The target was a Paenibacillaceae protein described as similar to spore coat protein, or possibly one domain of it.

Target sequence: METKGLAMHETLELHEILTFKTVCCTKSATMQGLVTDPELKSLLQQDVQASKQHIQELQGVLSRANLQ

Starting binder sequence: MSRRDRSSERRALEILRAFAESLREEIEELKRAKRRFRFDSPDFGDEVRRALDRSIRNLDEILKHLSRVAGDPRSVRELARAVEAIERAAA

Here is the predicted structure of the unmutated complex.
Amino acid sequence: METKGLAMHETLELHEILTFKTVCCTKSATMQGLVTDPELKSLLQQDVQASKQHIQELQGVLSRANLQ
Amino acid sequence: MSRRDRSSERRALEILRAFAESLREEIEELKRAKRRFRFDSPDFGDEVRRALDRSIRNLDEILKHLSRVAGDPRSVRELARAVEAIERAAA
């Protein structure tokens, strides 16, 4: 079960998660610009930054899996 | 309160509900990823799992604040005004 690469099924699921996170990050950024509540605005900003980092990490996993 | 103001507030509430639903879907997808995948990346495996947990906690907290904001008439009116301003600029 454990491998250094990813099975095709796992690669496809990562692509779906990556696409999904990208859309969700865009929605959070849009909502952050609309809301005035300072605590909600701060949480949305944190979510956008964390999502960008998470997307980069997932892209890195996919890149290594494709090379191996 | 005018008909336009009630319509704008209803639209603001619909936007909040749609966003909350989108976040719940994201939480469920992240939970499924945690249950189904073993990320066996030498550099990122444990960091990815920890990031998924952190993302789920952040989204849960955002959902709580969305509920608070949706139940606060002043916050809903402010959101309605922001949405109206954007719609006017895009027209």

Nothing was measured in a laboratory: all structures were predicted, and each effect was judged by computation.

## Step 1: F19W

With F19W, the binder's predicted hold on the target loosened, and the starting design remained the running best. In helix 1, F19 had rested against target K27, S28, M31 and L44. Tryptophan lost K27 and S28 and reached target L40, which binder L66 no longer contacted. The larger ring probably fitted this site less well.

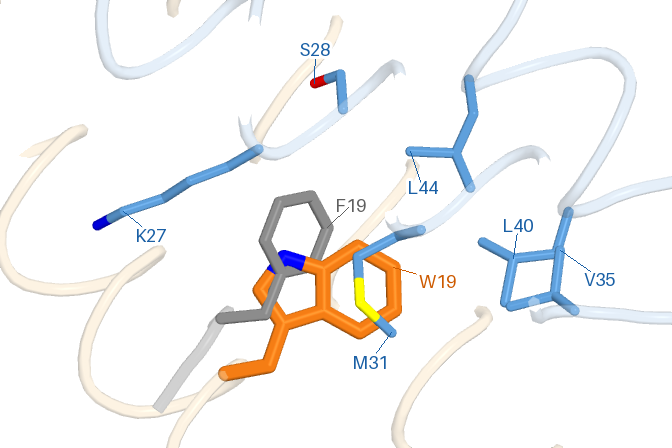
F19W, with the old side chain gray, the new one orange and target residues, including K27, S28, M31, L40 and L44, blue. Here and below, any dashes link polar atoms that lie close in one sampled model; the text goes by what most predictions agree on, which may be fewer bonds.

## Step 2: F37L

Edited by F37L, the binder was predicted to bind about as strongly as before. This loop residue kept target E13 and L14 and exchanged E10 for I17, suggesting that an aromatic ring was dispensable. The mutation was not retained.

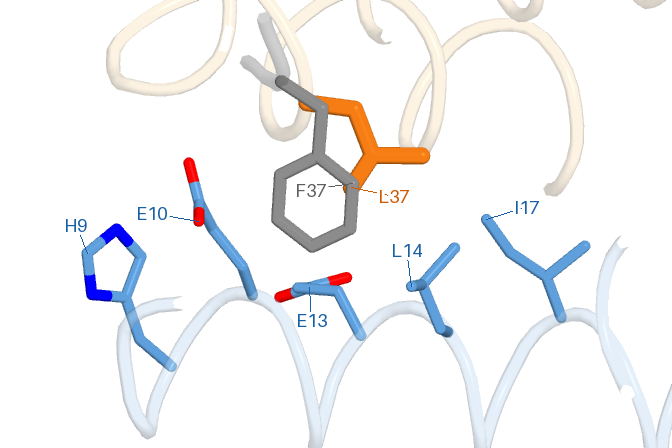
F37L beside target E10, E13, L14 and I17.

## Step 3: D5M/F37L

Taking on D5M/F37L produced no clear change in predicted binding, and the pair was dropped. Position 5, in helix 1, made no lasting target contact with either side chain. This time binder L37 only grazed target E13, while binder I15 gained contact with target M31.

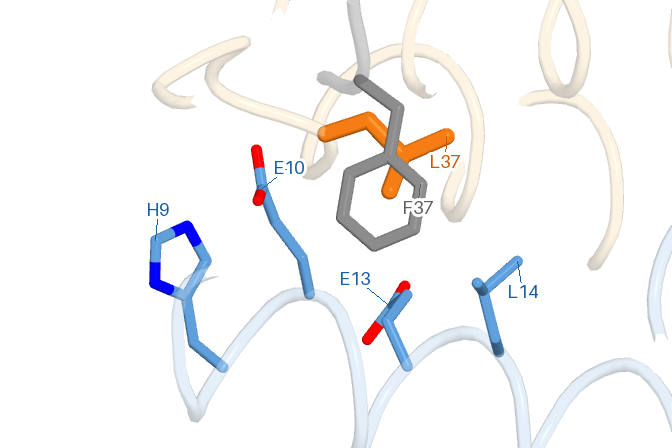
F37L near target H9, E10, E13 and L14.

## Step 4: R36N/A90L

The binder carrying R36N/A90L roughly matched the running best in modelled binding and was set aside. In helix 1, asparagine replaced the salt bridge to target E13 with a hydrogen bond, so the charge appeared unnecessary. Position 90, in helix 3, remained outside the interface.

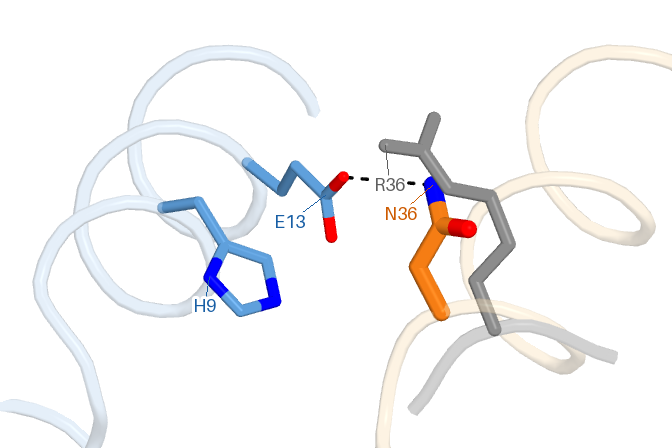
R36N with target H9 and E13.

## Step 5: L30K/L59V

For L30K/L59V, predicted binding stayed about where it was, and neither mutation was kept. In helix 1, K30 lay against target F20 but brought a like charge near target K21, whose salt bridge to binder E26 disappeared. Position 59, in helix 2, still only brushed target D47.

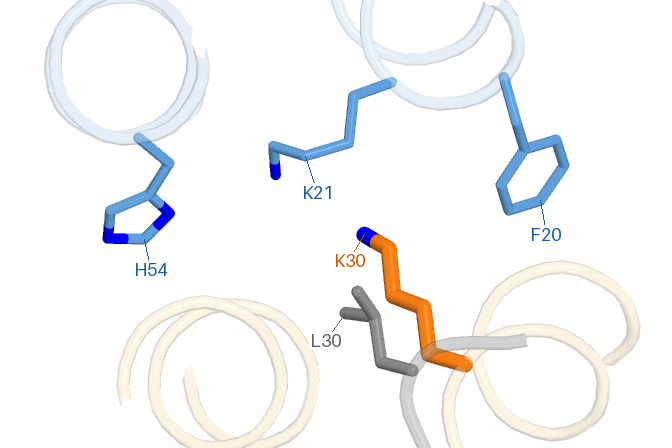
L30K among target F20, K21 and H54.

## Step 6: E26Q/I86M

With E26Q/I86M, the computed hold was essentially unchanged, and the pair was not retained. In helix 1, Q26 lost the salt bridge to target K21 but stayed against F20 and C24. In helix 3, M86 preserved the contact with target L34. Binder L30 and A82 gained contacts with target F20 and L34, respectively.

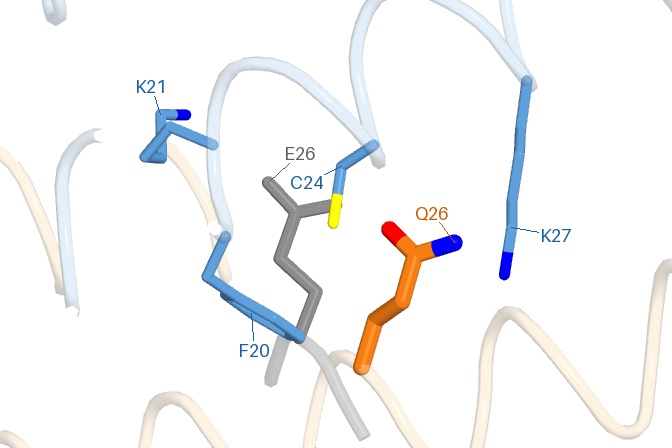
E26Q beside target F20, K21, C24 and K27.

## Step 7: A51I

Once edited by A51I, the binder was predicted to bind more strongly and became the running best. Alanine in helix 2 had scarcely reached target H54 and E57, whereas isoleucine packed against both and against L58. The larger, branched hydrophobic side chain probably filled space that a methyl group had left open.

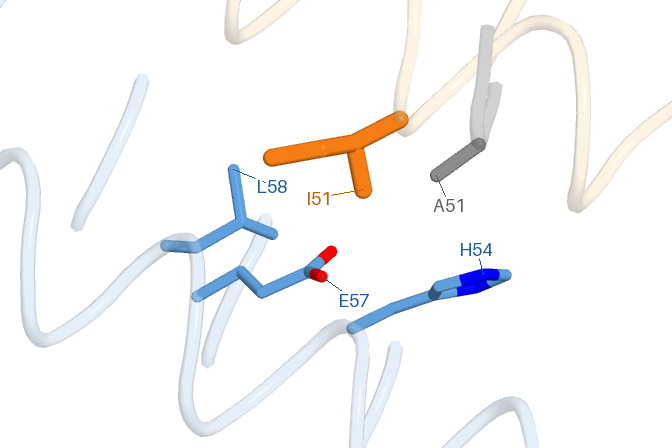
A51I with target H54, E57 and L58.

## Step 8: E26D

Adding E26D resulted in a large loss of predicted binding, and the mutation was discarded. In helix 1, E26 had contacted target F20 and C24 and paired with K21. The variant could not be placed reliably on the target, leaving its contacts unknown. Aspartate keeps the charge but is shorter, while glutamine, tolerated in step 6, keeps the length, so reach probably mattered more than charge.

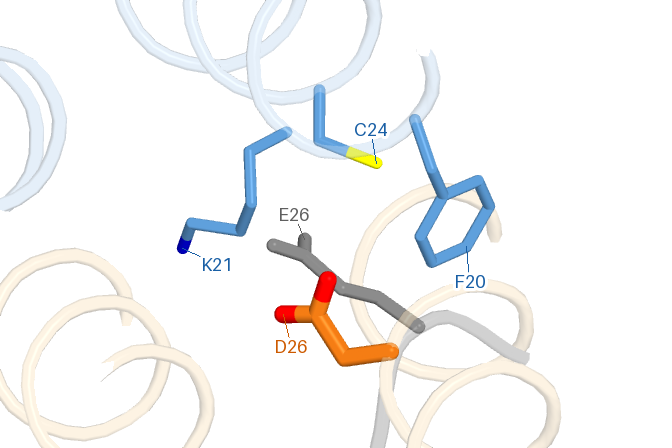
E26D laid onto the earlier design's pose, with target F20, K21 and C24.

## Step 9: H65R

The H65R variant was level with the running best in predicted binding and was not kept. In helix 2, arginine preserved packing against target E39, L40 and L43 and formed salt bridges to D37 and E39. Binder R68 lost its bridges to those same residues, and binder L66 lost target L40, suggesting an exchange without net gain.

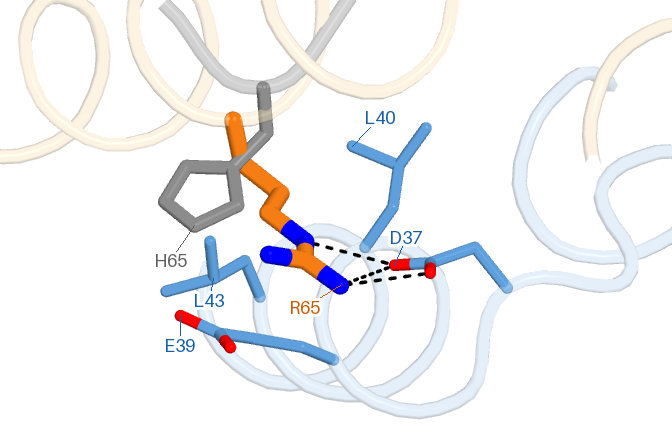
H65R among target D37, E39, L40 and L43.

## Step 10: R36N

As for R36N alone, computed binding barely moved, and the running best stood. The helix 1 residue gave up its packing and salt bridge with target E13 for a backbone hydrogen bond to target H9. As in step 4, the bridge appeared dispensable.

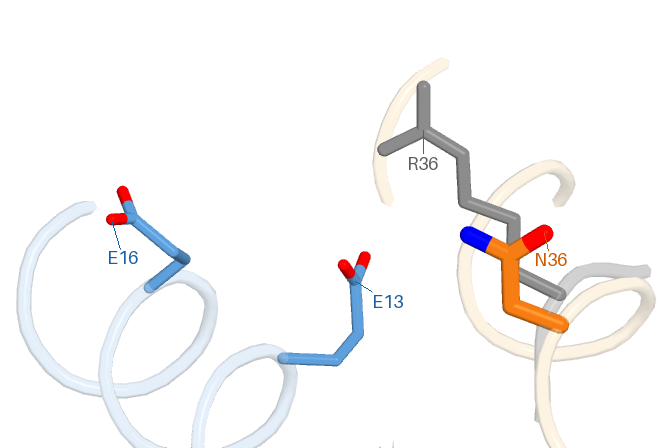
R36N near target E13 and E16.

## Step 11: I15M/S41W

With I15M/S41W, the modelled hold remained much the same, and both were dropped. In the loop, W41 traded serine's hydrogen bonds to target E10 and the G5 backbone for packing against L6, E10 and L14. Binder F37 gained target I17, while M15 in helix 1 met target M31 more lightly than isoleucine had. These changes may have offset one another.

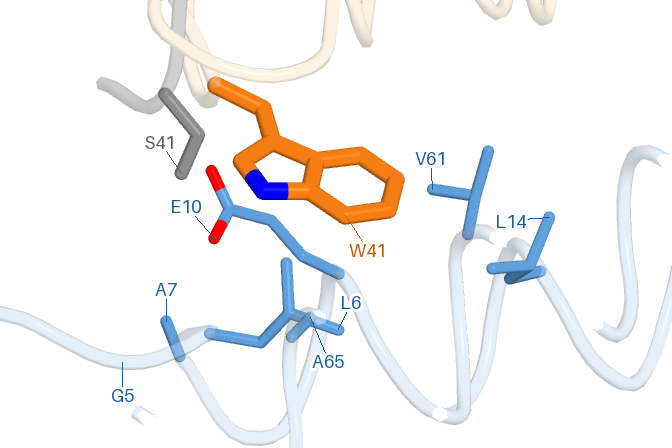
S41W with target G5, L6, E10 and L14.

## Step 12: E47L/L79M

Edited by E47L/L79M, the binder was expected to bind more strongly, and both mutations joined A51I in the running best. In helix 2, E47 had contacted target V61 and formed a salt bridge with R64; leucine instead lay against target E57. In helix 3, M79 kept the contact with target L34.

Elsewhere, binder E26 switched its salt bridge from target K21 to K27. Binder L30 and F39 gained target F20 and L6, respectively, while binder F19 and R36 lost packing with target S28 and E13. Removing a negative charge near target E57 may have helped, but neither mutation was tested alone.

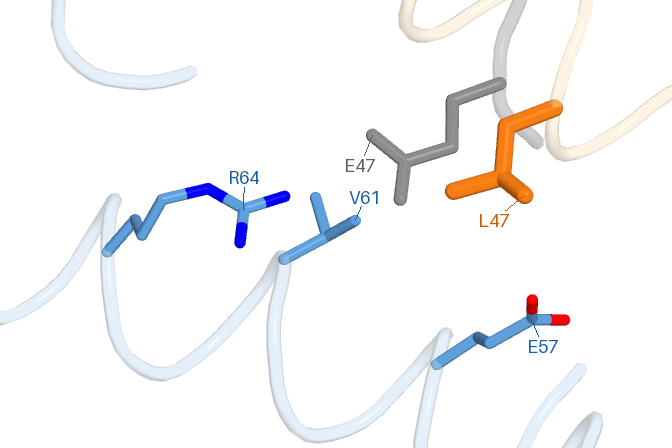
E47L beside target E57, V61 and R64.

## Step 13: F19S/I62R

Introducing F19S/I62R brought a large loss of predicted binding, and the pair was rejected. In helix 1, serine gave up the ring's packing against target K27, M31 and L44, leaving a faint contact with M31. In helix 2, R62 kept isoleucine's contacts with target L43, L44 and D47, adding L40, a hydrogen bond to S28 and a salt bridge to D47. Losing the ring, placing a charge among leucines, or both could have outweighed these additions.

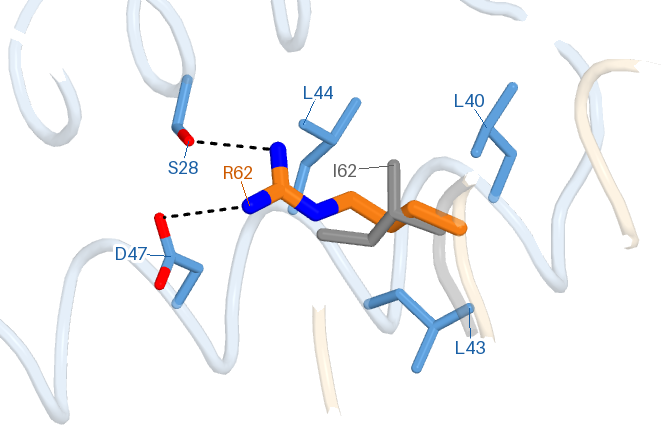
I62R among target S28, L40, L43, L44 and D47.

## Step 14: S55T/H65R

The binder carrying S55T/H65R, both in helix 2, roughly equalled the running best in predicted binding and was not retained. Threonine preserved serine's hydrogen bond and packing with target K21. R65 again bridged to target D37 and E39, while binder R68 lost its bridge to D37.

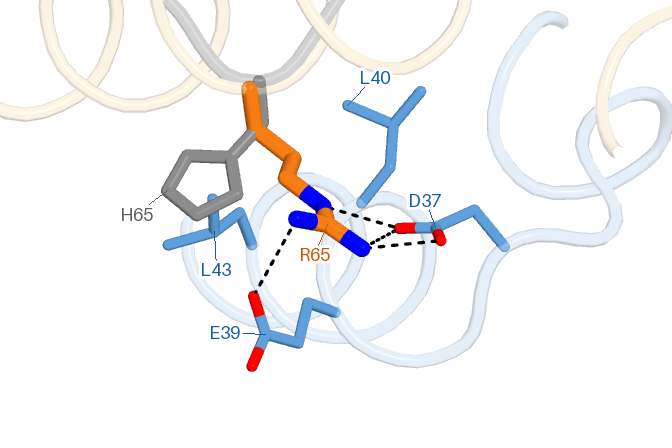
H65R with target D37, E39, L40 and L43.

## Step 15: L59H

In the case of L59H, modelled binding held about steady, and leucine was kept. Histidine in helix 2 only skimmed target D47, as leucine had, along with C24. Binder N58 gained a hydrogen bond to target D47, and binder F39 lost target L6. Position 59 again appeared peripheral.

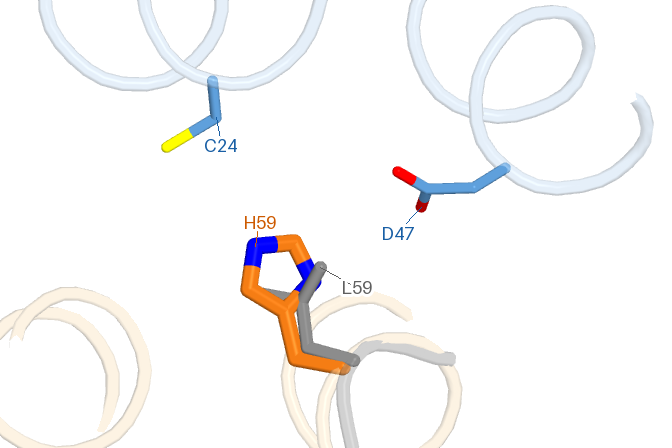
L59H near target C24 and D47.

## Step 16: R36K/E78D

With R36K/E78D, the predicted hold showed little change, and neither was adopted. Both mutations conserved charge at positions by then making only glancing contact: K36 in helix 1 with target E16, and D78 in helix 3 with target T36.

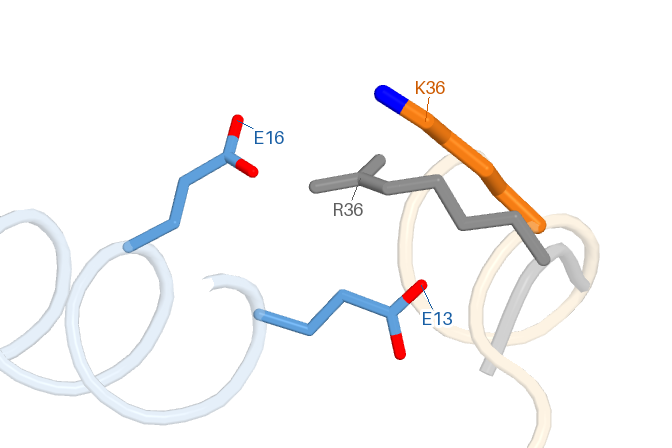
R36K beside target E13 and E16.

## Step 17: I15E/E29L

After I15E/E29L, both in helix 1, the binder was predicted to bind about as strongly, and the running best was unchanged. L29 extended its position's contacts from target F20 to E16 and I17, but E15 largely withdrew from target M31. Binder S22 lost its hydrogen bond to target K27, and binder E26 paired with target K21 again. Gains and losses may have cancelled.

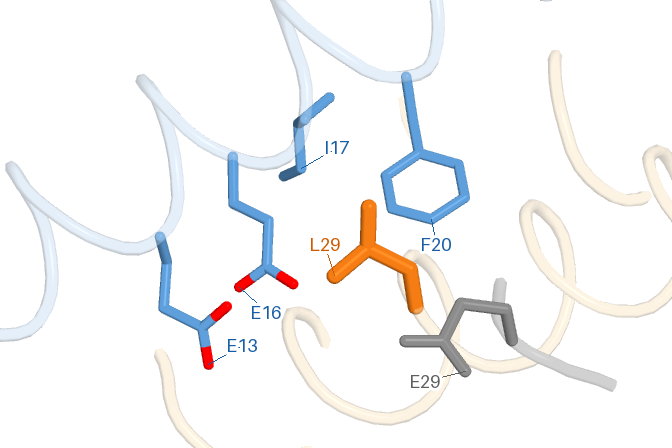
E29L with target E13, E16, I17 and F20.

## Step 18: A82H

Taking on A82H made no appreciable difference to computed binding, and it was not carried forward. In helix 3, histidine settled against target L34 and T36, which alanine had hardly reached, and hydrogen-bonded to the target G33 backbone. Binder F44 gained target R64, while binder V83 lost target L34. The contacts did not fully explain the lack of benefit.

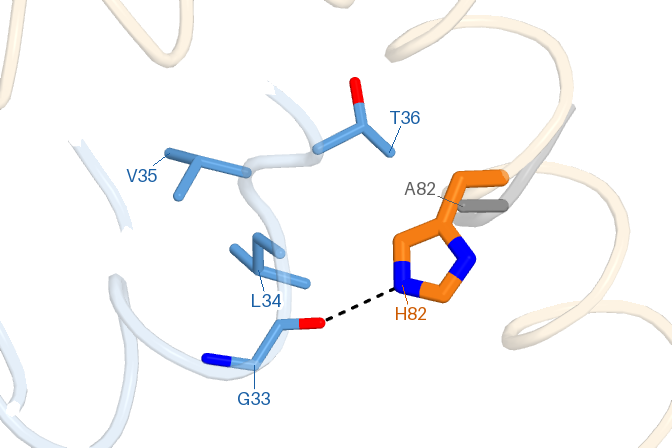
A82H beside target G33, L34, V35 and T36.

## The resulting design and the target's preferences

The overall best design carried E47L/A51I/L79M. It was predicted to bind far better than the starting design, and its interface was modelled with confidence.

Final binder sequence: MSRRDRSSERRALEILRAFAESLREEIEELKRAKRRFRFDSPDFGDLVRRILDRSIRNLDEILKHLSRVAGDPRSVREMARAVEAIERAAA

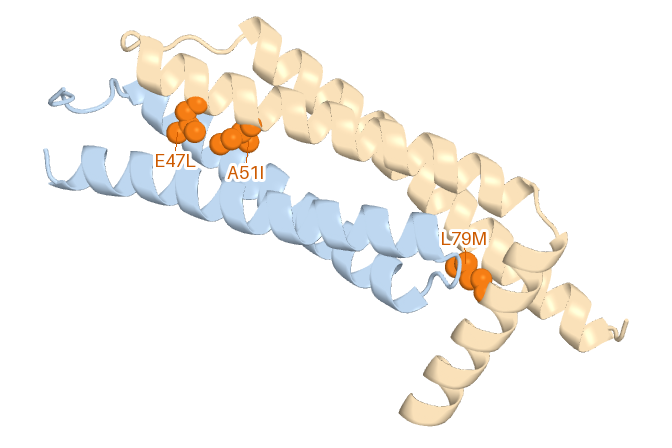
The whole final complex, with the target pale blue, the binder pale orange and side chains that differ from the start as orange spheres.

The predictions favored well-fitted hydrophobic side chains along the target's helices. The clearest case was isoleucine at binder position 51, against target H54 and L58. Leucine at 47, beside target E57, and methionine at 79, on target L34, were favored as a pair. Binder position 19 suited phenylalanine, against target K27, M31 and L44, and position 62 suited isoleucine, against target L43, L44 and D47. Position 26 appeared to need the length of glutamate or glutamine to reach target F20 and C24.

Binder F39 and F44, never varied, covered the region around target L6. Polar contacts completed the modelled interface: a small hydroxyl side chain at binder position 55 met target K21, and binder R68 paired with target D37 and E39.

The predictions argued against tryptophan at binder position 19, aspartate at 26, and serine at 19 combined with arginine at 62. They gave no reason to add a competing arginine at 65 or more bulk at 82, where new contacts came at the expense of existing ones.